The target was the protein component of ribonuclease P from Bacteroidota, part of the enzyme that trims precursor tRNAs. The site spanned a helix, neighbouring strands and their loops, and the binder was a 112-residue nanobody.

Target sequence: MSFSYPKKEKLKSQKLIEKLFSEGKSIGAYPLRIVYLKSNFEDDTRFKTGVSVSKRNFKNAVDRNHIKRLLREAYRLNKAVYFNNILSSYALMILYIGKDGTDFESINTKMKDLLDAFSKKVSETK

Starting nanobody: EVQLVESGGGLVQAGGSLRLSCVASGITIKNAWMAWYRQPPGNERDWVATIIDNFTMYADSVKGRFTVSRDNAKNTLYLQMNSLEPEDTATYYCWDNEHNIWGQGTLVTVSS

Co-folded model of the target and the binder:
């Protein structure tokens, strides 16, 4: 079981990001939200995932980057457990929509809830 | 009954500005995934902007010129359109992702 979050699994294509926000769906576990879109990738990558923090809630880039690091760490540690039974490929964006600062323990707890809900939702789809 | 009603369209000179409104009734749009689309004459409907809670995302063609926002007290979605160009001419629609509901559209015509 890999806990890595390599460059090929990072969502960076502007076109794919636009498609995600024009055609995707979302599930929330406040203060987190996941936006997802079933996708096909040319390599064997199953998930391309990005993280984002609302600029409206956090004007300071240092604060946004801190929260982004917490999101990536929590995602990296939990993805394998919750994605093991997902057969399709997805583009994902994990959003922090909270208005207050946070810590890893809080983020990690809600990341588990979020990924569990996502996994259950997409595993119902055939 | 759930309705989205757009307004604020009209004729504007290139370089000008307009603000579109989308008033929702029968649903609350607070924190919802709402979006603006546009349909140029004789063309398909194109995505313009999305707002989810207070997170926003824009099509490349409108970045820096358009701003989506929401007034929860008025249950209204806005699109501020600046530096308008003739290629922005279209019927603009607001859309609610969760319920897949569209408004009737409001026409924006940008003349050179």
């Amino acid at each position: 079981m890999s806990f890595s979050y390599p460059k090929k699994e990072k969502l960076k294509s502007q076109k794919l990001i636009e498609k995600l926000f024009s055609e995707g769906k979302s599930i929330g576990a406040y203060p987190l939200r996941i936006v997802y879109l079933k996708s096909n990738f040319e390599d064997d990558t199953r998930f391309k995932t990005g993280v984002s923090v609302s600029k409206r809630n956090f004007k300071n880039a240092v604060d946004r980057n801190h929260i982004k690091r917490l999101l990536r760490e929590a995602y990296r540690l939990n993805k394998a457990v919750y994605f093991n039974n997902i057969l399709s490929s997805y583009a994902l964006m994990i959003l922090y929509i909270g208005k207050d600062g946070t810590d890893f323990e809080s983020i990690n707890t809600k990341m588990k809830d979020l990924l569990d809900a996502f996994s259950k939702k997409v595993s119902e789809t055939k | 009954e759930v309705q989205l009603v757009e307004s604020g369209g009209g004729l504007v000179q290139a370089g000008g500005s307009l603000r579109l409104s989308c008033v929702a009734s029968g649903i609350t749009i607070k924190n919802a995934w709402m979006a603006w689309y546009r349909q140029p004459p004789g063309n398909e409907r194109d995505w313009v902007a999305t707002i989810i809670d207070n997170f926003t995302m824009y099509a490349d063609s409108v970045k820096g010129r358009f701003t989506v926002s929401r007034d929860n007290a008025k249950n209204t979605l806005y699109l501020q359109m600046n530096s308008l160009e003739p290629e922005d001419t279209a019927t603009y629609y607001c859309w609610d992702n969760e319920h897949n509901i569209w408004g009737q559209g409001t026409l924006v015509t940008v003349s050179s």

Nothing here was made or tested; all structures and binding effects are predictions. Numbering is sequential along each chain and follows no antibody scheme.

In the starting model, binder W33, W47, T50, I52, F55 and M57 gathered around F21 on the target helix. Binder Y37, T50 and N97 hydrogen-bonded to the target backbone at S22, F21 and G24, respectively, while CDR2 reached across to target S52, S54, N57, L95 and I97.

## Candidate 1

W33S/M57I was predicted to destabilize the complex and was dropped. The CDR1 tryptophan had covered target F21, G24, K25, S26 and V35, whereas serine made no lasting contact. In CDR2, isoleucine kept methionine's contact with target F21 but lost I17. Removing the broad ring probably cost more, though neither change was tried alone.

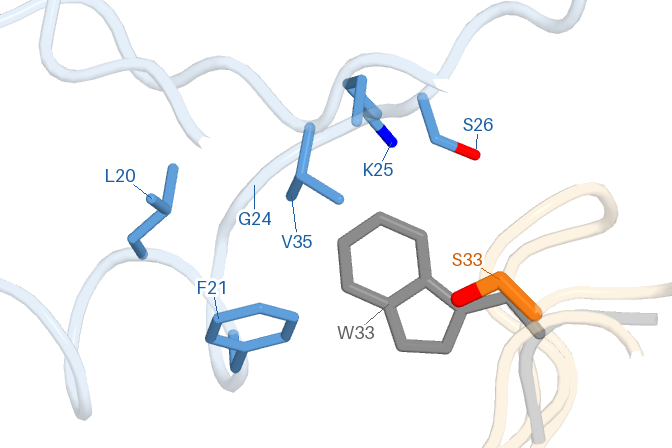
W33S near target F21, S26 and V35, with the old side chain gray, the new one orange and target residues blue. Each close-up shows one of several predicted models, with close polar atoms joined by dashes; the description keeps to bonds found in a majority of the models.

## Candidate 2

N54F, in CDR2, was predicted to be harmful. Asparagine had hydrogen-bonded to target loop residues S54 and N57; phenylalanine lay against target R56 and K99 instead. Its ring cannot form those bonds, and the new packing apparently did not compensate, so asparagine stayed.

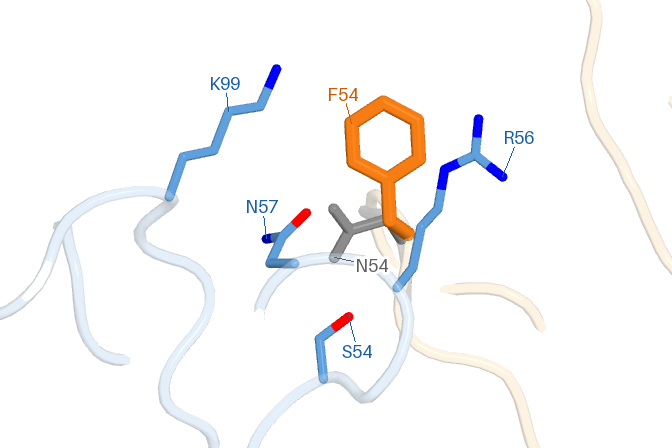
N54F beside target S54, R56, N57 and K99.

## Candidate 3

I51L was predicted to be harmless, but brought no gain and was not kept. This CDR2 isoleucine only grazed target R56, and leucine had no consistent partner, so the swap probably had little interface to disturb.

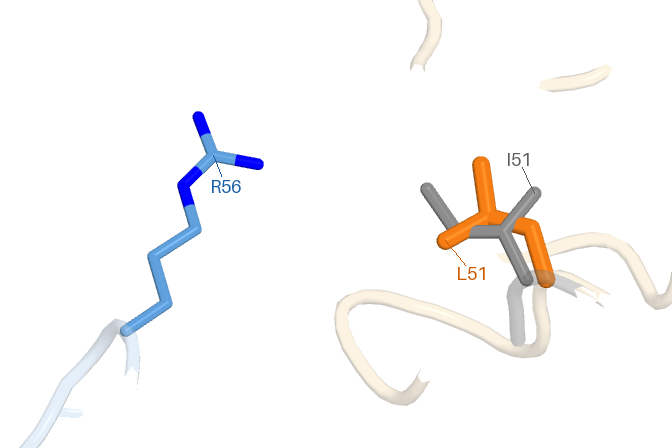
I51L near target R56.

## Candidate 4

Y58I was predicted to stabilize the complex and entered the working design. The CDR2 tyrosine had merely brushed Q14 and E18 on the target helix, and isoleucine made no persistent contact. The contacts did not explain the gain.

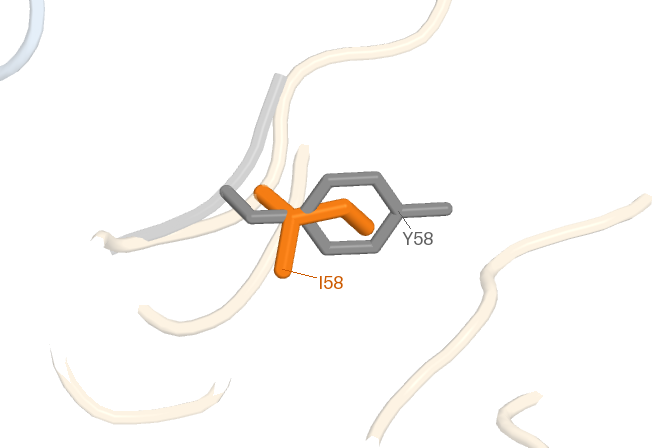
Y58I, with no target residue close enough to be drawn.

## Candidate 5

I52L/D53N/F55Q was predicted to be very harmful and was discarded. Binder I52 had touched target F21, D53 had touched I97, and F55 had lain against F21, S52 and L95. The altered nanobody could not be placed reliably, leaving its contacts unknown. Trading an aromatic ring for a polar amide on this largely hydrophobic patch was one plausible cause.

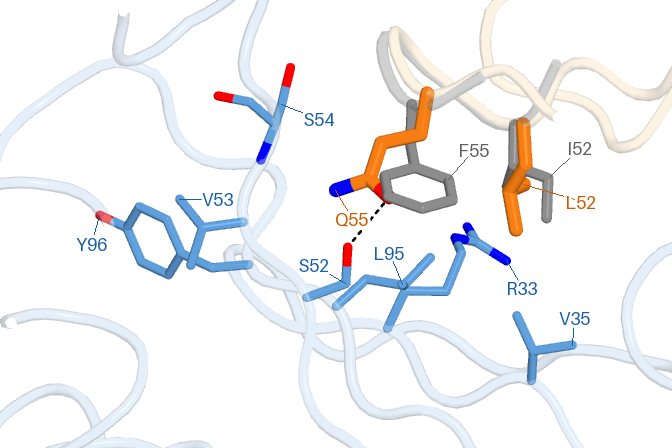
F55Q and I52L near target V35, S52, L95 and Y96.

## Candidate 6

Together, W33F/D53G/N100D were predicted to destabilize the complex, and none was adopted. Phenylalanine retained target F21, G24 and S26 but lost K25 and V35. Glycine gave up target I97 and may have loosened CDR2, while position 100 in CDR3 had no regular partner before or after. Other contacts shifted too, making the loss hard to assign.

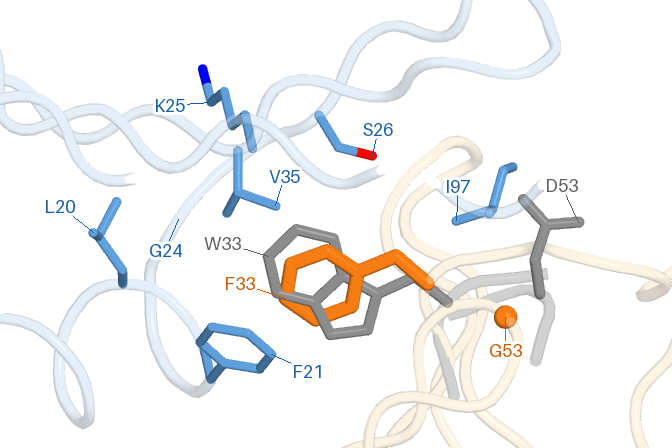
W33F and D53G near target F21, K25, V35 and I97.

## Candidate 7

W33F/M57Y was predicted to be helpful, and both changes joined the working design. Binder F33 held all of tryptophan's target partners except S26, and Y57 rested on target F21 as methionine had. Elsewhere, the backbone of binder N31 gained a hydrogen bond to target R33, and binder F55 exchanged target F21 for V53.

The smaller ring at 33 evidently could serve, and the pair may have let the loops settle better against the strands. Neither change could be credited alone.

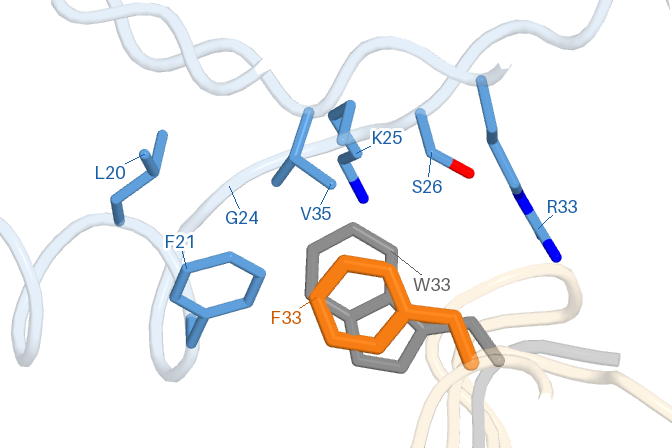
W33F among target F21, G24, K25, R33 and V35.

## Candidate 8

N54D/A59P/H99R was predicted to stabilize the complex and was carried forward. Aspartate kept the hydrogen bond to target N57 but lost the packing against R56. Proline in CDR2, like alanine, only skimmed target E18, and position 99 in CDR3 had no persistent contact either way. A negative charge may have suited the basic target loop, or proline may have stiffened CDR2, but the contacts did not settle it.

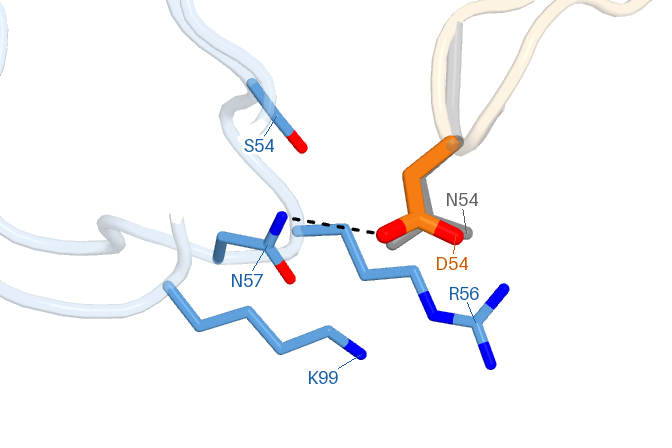
N54D beside target S54, R56, N57 and K99.

## Candidate 9

N97S, in CDR3, was predicted to be harmful and was set aside. Both side chains hydrogen-bonded to the backbone of target G24, though the backbone bond from binder D60 to target E18 disappeared. Perhaps the shorter serine kept its bond only by shifting the nanobody.

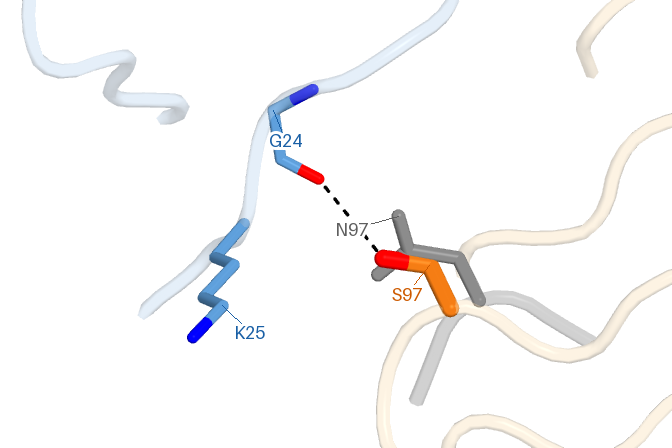
N97S next to target G24 and K25.

## Candidate 10

F55W was predicted to destabilize the complex, so phenylalanine remained. Tryptophan added packing against target F21 and a hydrogen bond to S52, but lost V53 and Y96. Binder Y57 also picked up target Q14, I17 and E18. These additions apparently mattered less than the smaller ring's fit against the strands and adjoining loop.

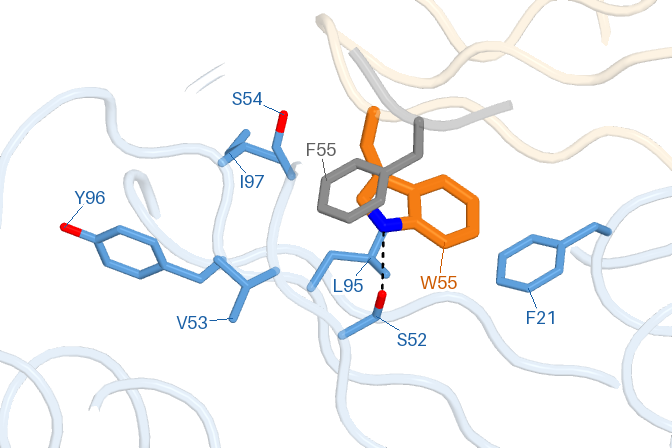
F55W among target F21, S52, V53, L95 and Y96.

## Candidate 11

N31D/E98W was predicted to destabilize the complex severely and was dropped. In CDR1, position 31 lost its backbone hydrogen bond to target R33. In CDR3, glutamate's salt bridge to that same arginine gave way to tryptophan packing against it and hydrogen-bonding to target S26. Depriving the arginine of both polar partners was a likely cause, although binder F33 and I52 also lost some packing.

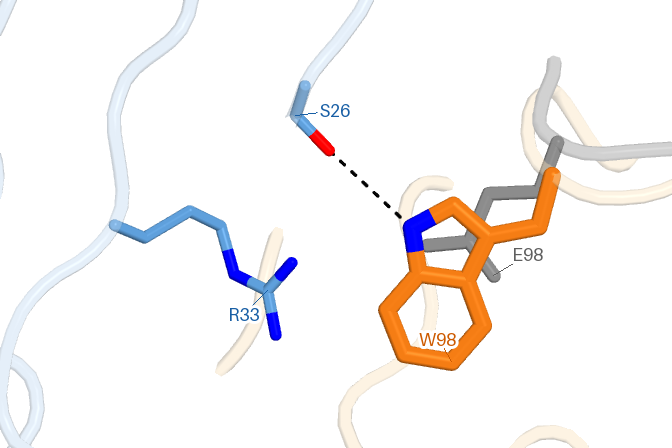
E98W beside target S26 and R33.

## Candidate 12

I29L/D54N was predicted to be neutral, and the working design stood. Neither residue at CDR1 position 29 engaged the target consistently. Asparagine at 54 kept the bond to target N57 and regained R56, suggesting that hydrogen bonding mattered more here than negative charge.

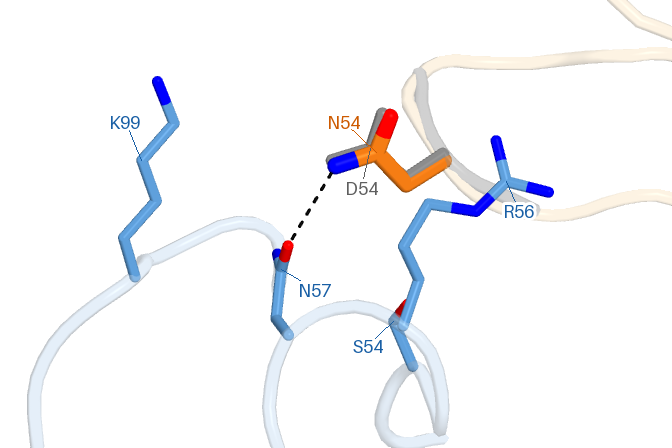
D54N near target S54, R56, N57 and K99.

## Candidate 13

N31E/F33N/F55T was predicted to be highly harmful and went no further. No reliable binding arrangement emerged. Binder N31 had bonded to target R33, F33 had covered the patch around target F21 and V35, and F55 the patch around target S52 and L95. Replacing both rings with small polar groups probably removed much of the hydrophobic core.

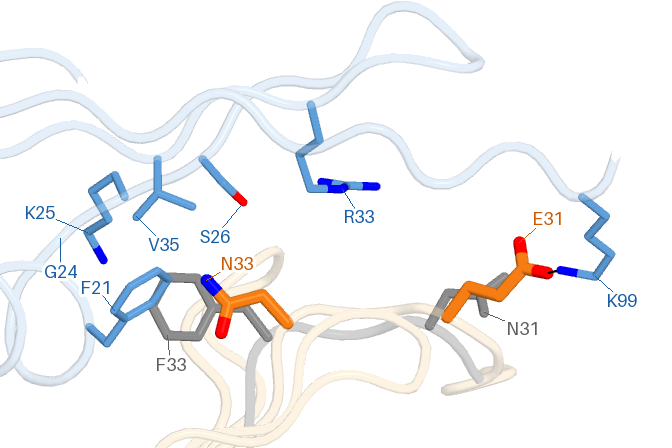
F33N and N31E near target F21, R33 and V35.

## Candidate 14

F33Y/F55W was predicted to destabilize the complex greatly and was not retained. Tyrosine hydrogen-bonded to the backbone of target F21 and G24 and touched K25 and S26, but lost phenylalanine's packing against F21, G24 and V35. Tryptophan again lost target V53 and Y96. The pair fared worse than F55W alone, suggesting that a hydroxyl at 33 was costly, at least in this combination.

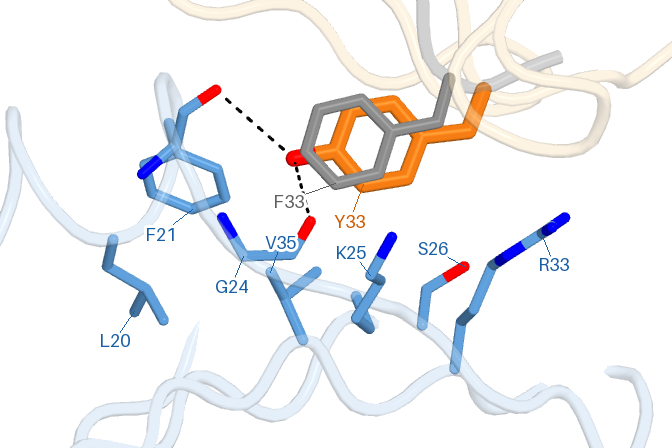
F33Y among target F21, G24, K25, S26 and V35.

## Candidate 15

On its own, F55N was predicted to be very harmful, and it was discarded. Phenylalanine had spanned target S52, V53, S54, L95 and Y96; asparagine reached only S54. This supported the need for a sizeable nonpolar group at 55, consistent with the earlier combinations containing glutamine or threonine there.

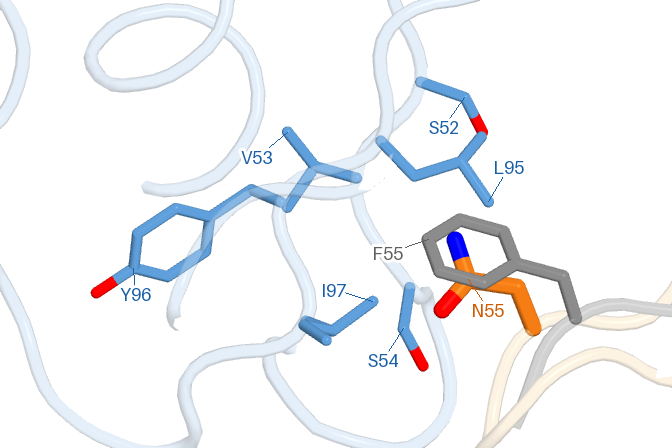
F55N near target S52, V53, S54, L95 and Y96.

## Candidate 16

The double reversion D54N/I58Y was predicted to be harmless, leaving the working design unchanged. Asparagine bonded to target S54 as well as N57 and touched R56. Tyrosine again grazed target E18, to which binder D60 lost its backbone bond. Either the changes offset each other, or isoleucine's earlier advantage had faded in this background.

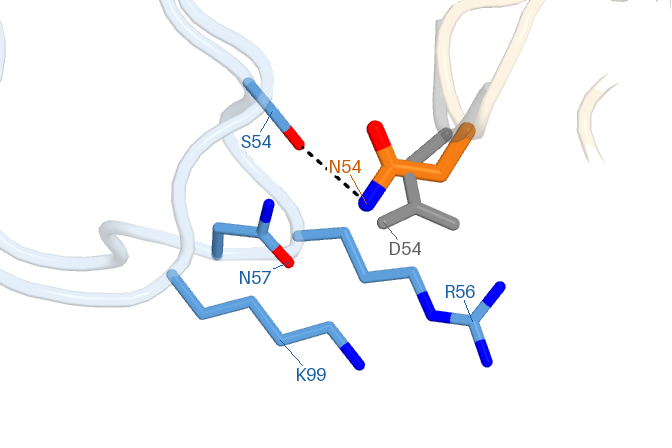
D54N beside target S54, R56, N57 and K99.

## The resulting design

The best design was candidate 8, carrying W33F/N54D/M57Y/Y58I/A59P/H99R. It was predicted to form a far more stable complex than the starting nanobody, with a confidently modelled interface.

Final sequence: EVQLVESGGGLVQAGGSLRLSCVASGITIKNAFMAWYRQPPGNERDWVATIIDDFTYIPDSVKGRFTVSRDNAKNTLYLQMNSLEPEDTATYYCWDNERNIWGQGTLVTVSS

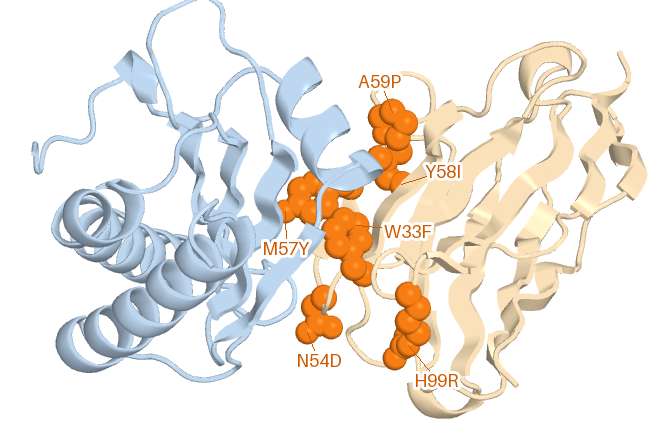
The final complex, with the target pale blue, the binder pale orange and side chains that differ from the start as orange spheres.

The predictions favored a binder built around two phenylalanines: F33 over target F21, G24, K25 and V35, and F55 against target S52 to S54, L95 and Y96. The evidence was clearest at 55, where both tryptophan and asparagine did harm alone. Binder I52 and Y57 added packing around target F21, while Y37, W47 and T50, never varied, held the helix.

Around that core, the predictions favored aspartate or asparagine at binder 54 for target N57, asparagine at 97 for the target G24 backbone, and binder N31, D53 and E98 around target R33, with both acids forming salt bridges in the final model. They argued against replacing the central rings with small polar residues, and against trading the polar side chains at 54 or 98 for bulky aromatics, even when new contacts appeared.